Mutations in a minibinder against acyl-coenzyme A thioesterase 13

The target is acyl-coenzyme A thioesterase 13 from Tylenchomorpha, or possibly one domain of it: MSTNKYLNTIKDLYKVYAISKNFQRCAEKCRVVEVEEGRVKVEMEVEEKHTNPFGTLHGGMTATLVDIVTTTALMATPQGKAGVTVDLTVSYLAPARIGETILIDAWVTKLGRTLSYTSADVYRKVDNTKIATALHTKAFPIMKN

The starting binder has 85 residues: SRPALSKDELLKLIEEVREEFSDEDYEKAKDAAELFLSDPERRLGKRSFSVFMDALAVLSPNPPELQKAQKKLAKKVEKLLKKKQ

Structure prediction before any mutation:
């Protein structure tokens, strides 16, 4: 497999997340699987700290991972920046439990000057069950000085 | 080949703008440089440097304070990369 020009940079970004003291540390256990221009796929094993009291992946954790991974898909473009979230919509379709590995597959659907549109699907790795699907719209406000 | 920075070059430029960083942001900038360029064959081009700058903001306890240092660092990086063309 040839190395995409964004692959190593996105991998290094996830290493930074893993040592962050802010909310990006939620991605500390993510492992980058694939990177293409405008697309990032990561995987993560569900651990107790990611779950609700019933041992299933917390919906808030899923939303956070979608936010992070779709943002890195956007950063994996020539014009892309992290931006700020305008809308994040997640539909929860099936559970994931402690010990299961999830795949978060995120891509840019439209890269605009002011707004960019991204999507993600989340799968249970063992059987490819879709556990969530998401839309994430980001804005690039004009910054002065 | 396209112009790019080595780790030593990036660390040197971070040092040149040391006074613009808080102590914590300075240490985190060095940590990020080590992470991004842990492989001595790796280099940072223009695009990967942009991601590196976003990574500094992630690590910073006060990203607005970091912005002045980032602007000065970016200027020096741009100048060096242009020199290598």
């Amino acid at each position: 497999m040839s190395t995409n020009k964004y692959l190593n940079t996105i991998k290094d970004l996830y290493k930074v997340y893993a040592i962050s003291k802010n909310f990006q540390r939620c991605a500390e256990k993510c492992r980058v699987v694939e990177v293409e221009e405008g697309r990032v796929k990561v995987e993560m094993e569900v651990e107790e700290k990611h779950t609700n009291p019933f041992g299933t992946l917390h919906g808030g954790m899923t939303a956070t991972l979608v936010d992070i991974v779709t943002t890195t898909a956007l950063m994996a473009t020539p014009q892309g920046k992290a931006g700020v979230t305008v809308d994040l919509t997640v539909s929860y379709l099936a559970p994931a439990r402690i010990g299961e590995t999830i795949l978060i597959d995120a891509w840019v659907t439209k890269l605009g000057r002011t707004l960019s549109y991204t999507s993600a699907d989340v799968y249970r790795k063992v059987d490819n069950t879709k556990i969530a699907t998401a839309l994430h719209t980001k804005a690039f406000p004009i910054m002065k000085n | 080949s396209r112009p790019a920075l080595s780790k030593d070059e990036l660390l040197k430029l971070i040092e040149e703008v040391r006074e613009e960083f808080s102590d914590e942001d300075y240490e985190k900038a060095k940590d990020a440089a080590e992470l991004f360029l842990s492989d001595p064959e790796r280099r940072l081009g223009k695009r990967s440097f942009s991601v590196f700058m976003d990574a500094l903001a992630v690590l910073s306890p006060n990203p607005p304070e970091l912005q002045k240092a980032q602007k000065k660092l970016a200027k020096k990086v741009e100048k060096l990369l242009k020199k290598k063309q």

The site is mostly a helical surface near the target's N-terminus. Target L13, V16, Y17 and I19 form a hydrophobic patch with M75 nearby, bordered by the polar N8, T9, D12, K15 and Q24. The binder lays helix 3 along this surface through S48, V51, D54, A55, V58 and L59. Its L35 and F36, on helix 2, and R42, in the following loop, meet the polar border.

The structures and outcomes are all computational: a prediction, not an assay, decides each comparison. Each variant is built on and compared with the reference, the best design up to that point.

1. With R42→K + V51→I introduced, the binder's predicted affinity holds steady. In the loop, lysine keeps the salt bridge to target D12 but gives up arginine's packing against N8. On helix 3, isoleucine covers target T9 and L13 as valine does, while binder F36 gains a contact with target T9 and binder S48 a hydrogen bond to it. Both mutations conserve the local chemistry, which probably explains the tie. Neither is kept.

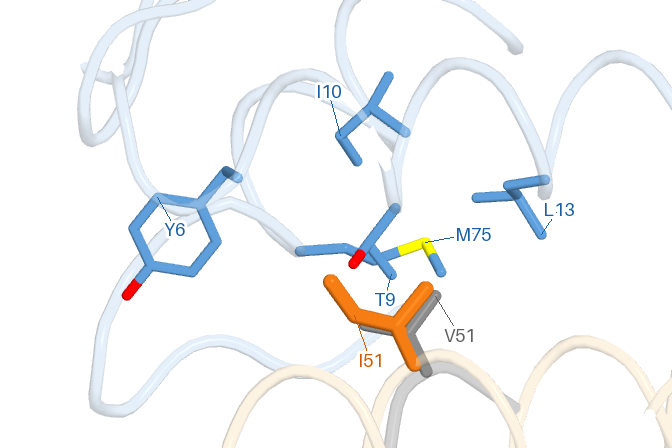
V51→I, with the old side chain in gray, the new one in orange, and target Y6, T9, I10, L13 and M75 in blue. These views use one predicted model apiece and draw its polar contacts as dashes; only those that persist from model to model count as bonds in the text.

2. On this prediction, L35→I would make binding stronger. Leucine at this helix 2 position rests only on target K15, whereas isoleucine also reaches D12 and V16. The side chains are the same size, so the gain presumably comes from shape, with the branch nearer the backbone fitting the target helix better. This variant becomes the reference.

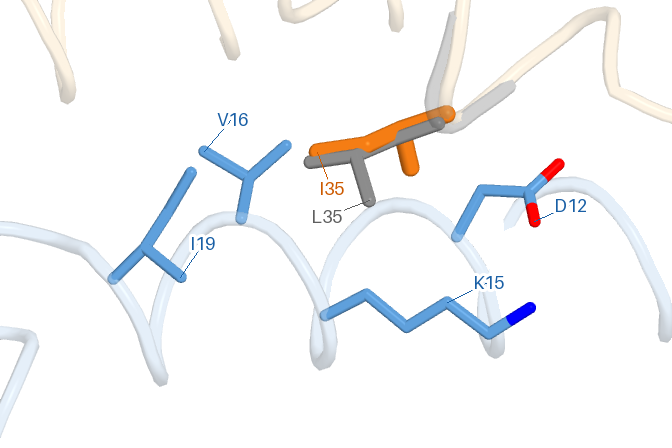
L35→I beside target D12, K15, V16 and I19.

3. When you put R2→E + R47→T into the binder, computed affinity rises sharply. Binder R2, in the N-terminal loop, has no lasting partner, but glutamate there forms a salt bridge with target K5. On helix 3, the reference's R47 hydrogen-bonds to the backbone of target M75, T77 and G80. Threonine instead sits against target Y6 and P78 and bonds to the P78 backbone. Binder S50 also settles onto target G80 and bonds to the Q79 backbone. The shorter side chain may let helix 3 approach this loop, and removing positive charge near target K5 may help, but the two mutations cannot be credited separately. Both are carried forward.

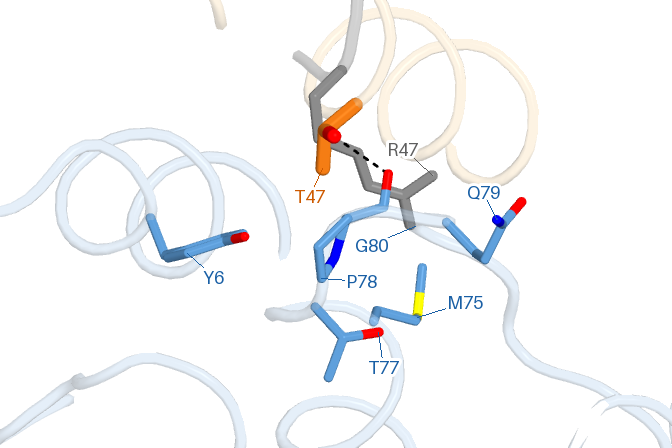
R47→T with target Y6, M75 and the loop from T77 to G80.

4. With D54→Y, the binder is predicted to grip the target better. Aspartate, midway along helix 3, touches only target M75. Tyrosine keeps that contact, extends to target L13, Y17 and A82, and hydrogen-bonds to Q24. A carboxylate is costly to bury among nonpolar groups, so the likely advantage is a ring that fills the space while offering a hydroxyl to its polar edge. Binder V51 loses its contact with target M75, apparently an affordable price. Y54 joins the reference.

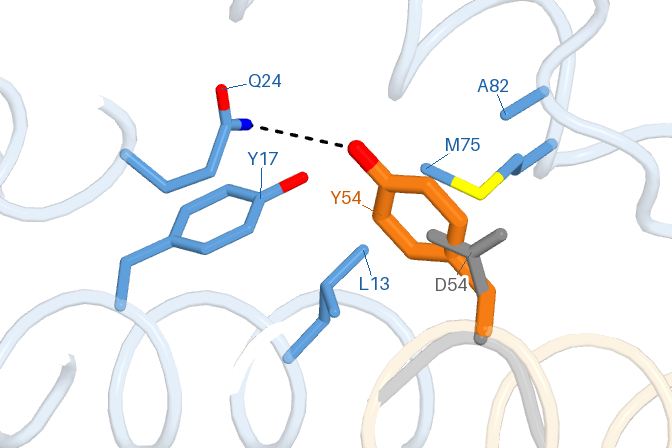
D54→Y among target L13, Y17, Q24, M75 and A82.

5. With Y54→M + V58→L introduced, modelled affinity falls steeply. Methionine retains only target M75, losing the ring's other packing and the bond to Q24, and binder V51 shifts from target G80 to M75. Leucine, a turn further along helix 3, keeps all of valine's partners. The contacts point to the missing tyrosine, although a cost from the bulkier leucine cannot be excluded. The reference stands.

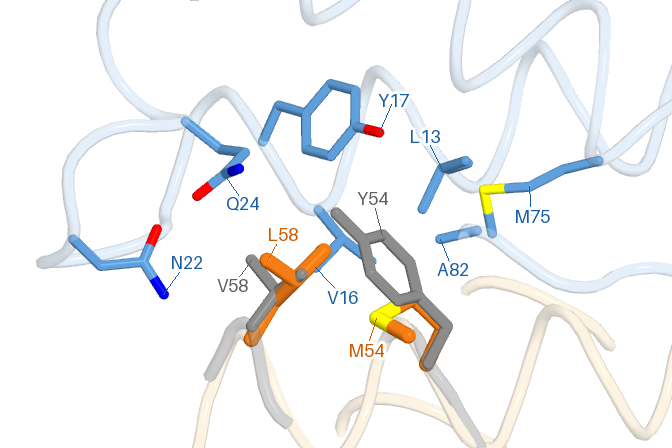
Y54→M + V58→L with target L13, V16, Y17, N22, Q24, M75 and A82.

6. The prediction for S50→N + A55→G is that binding would be little different. Both positions lie on helix 3. Asparagine still rests on target G80 and bonds to the Q79 backbone, but lacks serine's bond to G80. Glycine only grazes target L13 and V16, where alanine sits against V16. Binder F36 now reaches both of those residues, perhaps making up for the missing methyl group. Neither mutation is adopted.

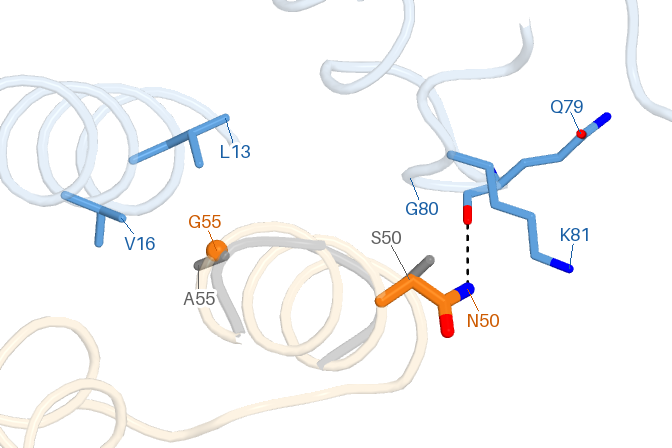
S50→N + A55→G near target L13, V16, Q79, G80 and K81.

7. When you put K71→H into the binder, expected affinity holds. This position is on helix 4, outside the main binding face, and neither lysine nor histidine makes a persistent contact with the target. There seems to be little to gain or lose, and the reference keeps K71.

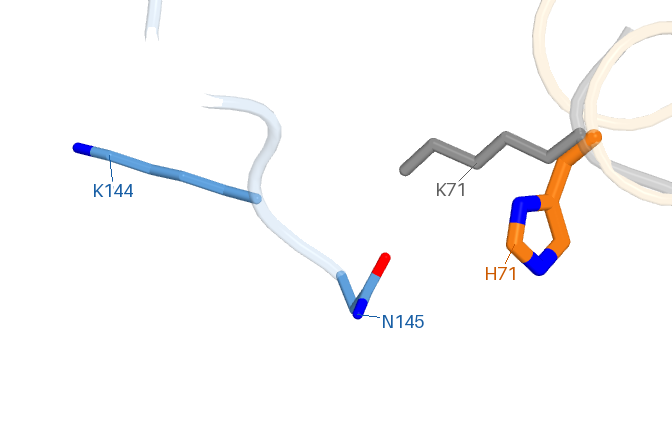
K71→H with target K144 and N145.

8. With R42→S + Y54→M, the modelled binder grips the target worse. Serine leaves the binder loop without its salt bridge to target D12 or its packing on N8. Methionine again touches only target M75, which binder V51 also picks up. A flexible chain looks like a poor substitute for the broad ring, but both positions lose contacts and either could contribute. The variant is set aside.

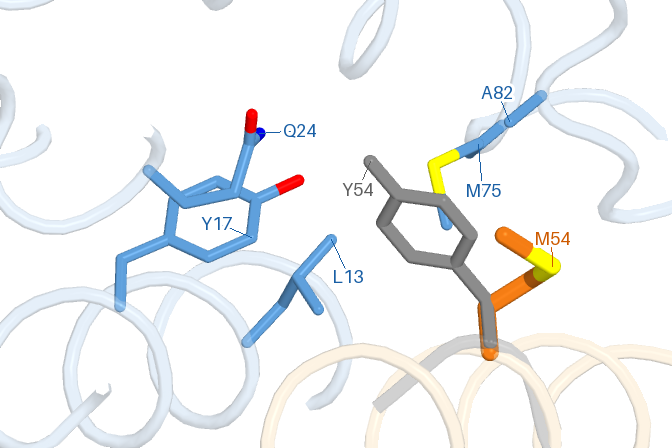
Y54→M among target L13, Y17, Q24, M75 and A82.

9. With S48→Y introduced, predicted affinity drops a long way. Serine, early in helix 3, lies against target T9. Tyrosine keeps that contact and adds packing and backbone hydrogen bonds with target K5 and Y6. However, binder T47 comes off target Y6, and binder S50 loses its bonds to the backbone of target Q79 and G80. My reading is that the large ring makes its own contacts by displacing its neighbours from more useful ones. S48 stays.

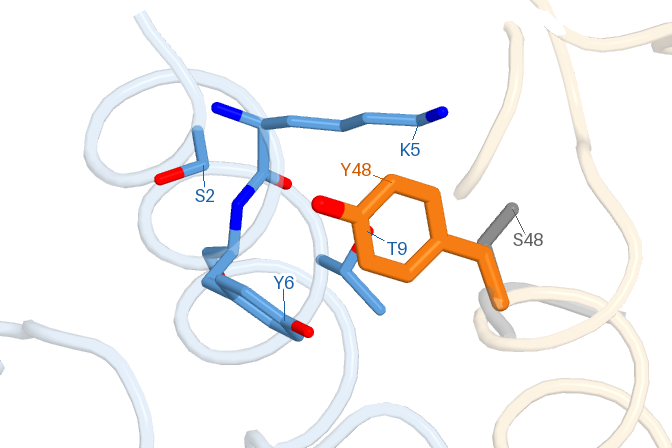
S48→Y beside target S2, K5, Y6 and T9.

10. On this prediction, S50→L + V58→S would weaken binding. Leucine has no hydroxyl to offer the backbone of target Q79 and G80, and it only brushes them. Serine at binder position 58 preserves the backbone hydrogen bonds to target S20 and N22 and the contact with Y17, but lets go of V16 and Q24. Binder T47, V51 and Y54 also lose their contacts with target Y6, G80 and L13, respectively. Helix 3 seems to loosen along its length, and either mutation could be responsible. Both are dropped.

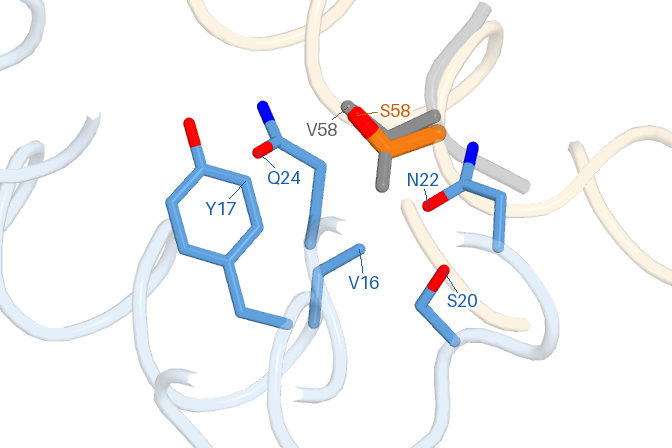
V58→S with target V16, Y17, S20, N22 and Q24.

11. When you put V51→I into the binder on its own, computed affinity stays about level. Isoleucine keeps valine's contacts with target T9, L13 and G80 and adds M75, while binder F36 reaches target T9. As in variant 1, this part of helix 3 appears to have room for an extra carbon without needing it. The reference retains valine.

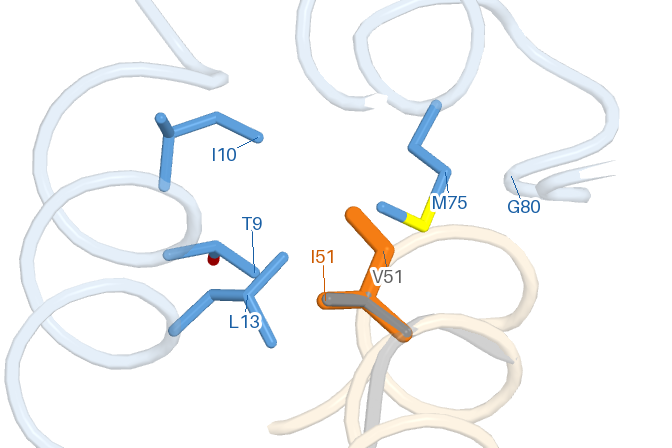
V51→I among target T9, I10, L13, M75 and G80.

12. With R42→Y + Y54→V, the binder is expected to hold the target less well. Tyrosine in the loop packs against target N8 and hydrogen-bonds to it, but the salt bridge to D12 is gone. Valine on helix 3 reaches only target M75 and seems too short to span L13, Y17 and A82. That lost packing is a plausible cause, although this pair alone cannot separate it from the lost charge. Neither mutation goes forward.

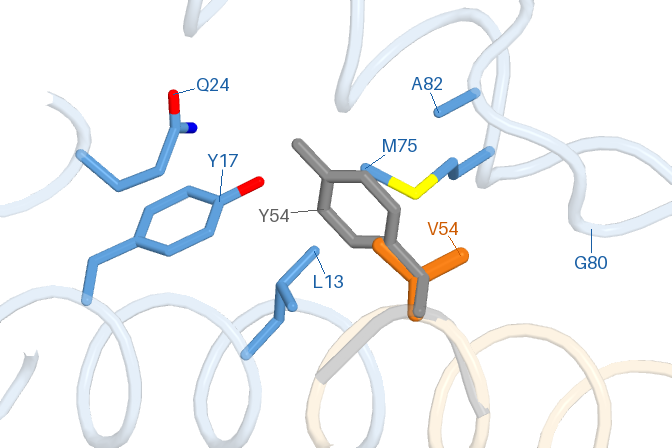
Y54→V with target L13, Y17, Q24, M75, G80 and A82.

13. With A55→I introduced, computed affinity falls heavily. Isoleucine touches target L13 as well as alanine's partner V16, and binder F36 gains target T9. But binder Y54 loses its hydrogen bond to target Q24, and binder V58 loses both its packing on target V16 and its backbone bond to S20. The helices probably sit so close here that a bulky, branched side chain props them apart. Alanine remains.

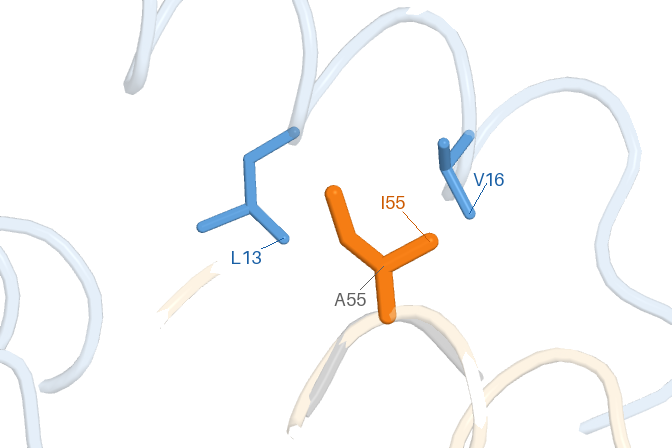
A55→I facing target L13 and V16.

14. By this prediction, R42→Y alone would leave binding much the same. The binder loop trades its salt bridge with target D12 for a hydrogen bond to N8, against which it still packs, and binder V58 loses its backbone bond to target S20. The salt bridge therefore looks replaceable, which points to Y54→V as the main cost in variant 12. The reference is unchanged.

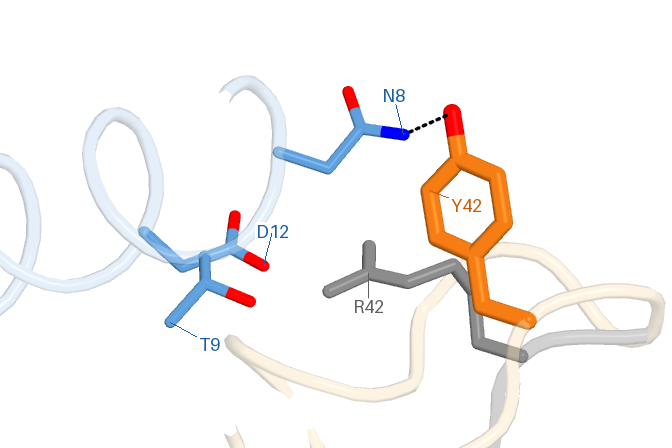
R42→Y beside target N8, T9 and D12.

15. When you put K71→Y into the binder, modelled affinity hardly moves. Unlike lysine, tyrosine reaches from helix 4 to the target's last residue, N145. Chain ends are often mobile, which may be why this contact brings no clear benefit. The mutation is not kept.

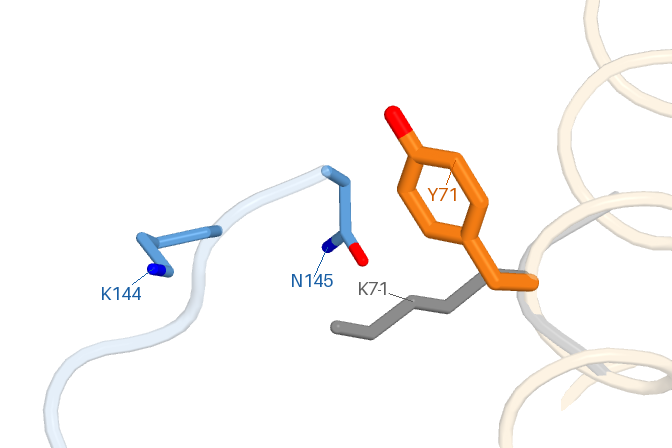
K71→Y near target K144 and N145.

16. With F36→L + Y54→Q, the binder's predicted grip is far worse. Leucine on helix 2 lies against target D12 as phenylalanine does. Glutamine keeps target M75 and A82 but loses L13, Y17 and the hydrogen bond to Q24. Binder S48 also leaves target T9, and binder V51 moves from target G80 to M75. Replacing the ring with a polar amide is the likelier cause, given the other variants at position 54, though F36→L is never tested alone. The reference stands.

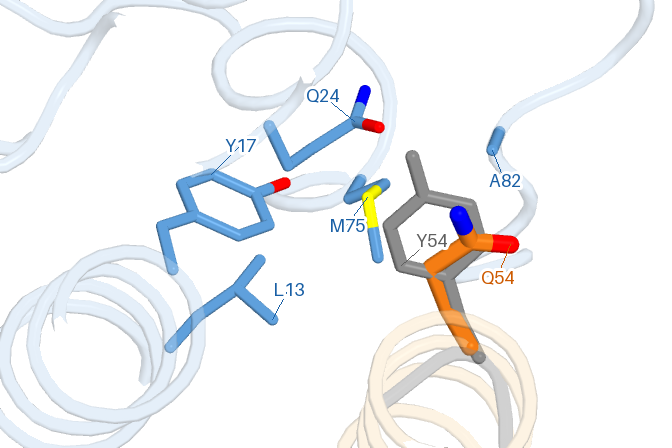
Y54→Q among target L13, Y17, Q24, M75 and A82.

The best design overall is variant 4, which carries R2→E + L35→I + R47→T + D54→Y: SEPALSKDELLKLIEEVREEFSDEDYEKAKDAAEIFLSDPERRLGKTSFSVFMYALAVLSPNPPELQKAQKKLAKKVEKLLKKKQ

It is predicted to bind far better than the start, and its interface is modelled with confidence.

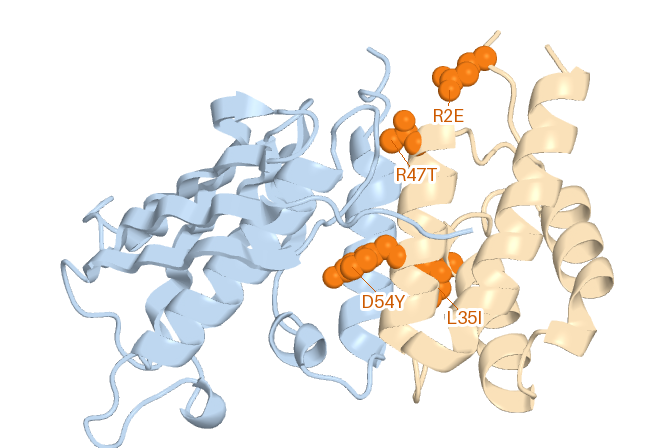
The final complex, with the target in pale blue, the binder in pale orange, and the side chains that differ from the start as orange spheres.

Against this target, the predictions favor a closely seated helix 3 with one large aromatic side chain. Tyrosine at binder position 54 spans target L13, Y17, M75 and A82 and bonds to Q24. It outperforms aspartate directly, and every variant with methionine, valine or glutamine there fares worse, though each carries a second mutation. Around it, binder V51, A55, V58 and L59 cover the hydrophobic patch, and on helix 2 isoleucine is preferred to leucine at position 35.

Toward the target loop from P78 to G80, the favored design uses small polar residues, T47 and S50, to hydrogen-bond with the backbone. Binder T47 shares its predicted gain with E2, whose salt bridge is not among the final contacts. Binder positions 42 and 71 tolerate some variety, and position 51 accepts valine or isoleucine.

The predictions argue against bulk at binder positions 48 and 55, where the larger side chains tried gain contacts at their neighbours' expense. They also disfavor pairing a hydrophobic residue at 50 with a small polar one at 58. What they reward is a ring where the target has room for it and small side chains where the two backbones appear to come close.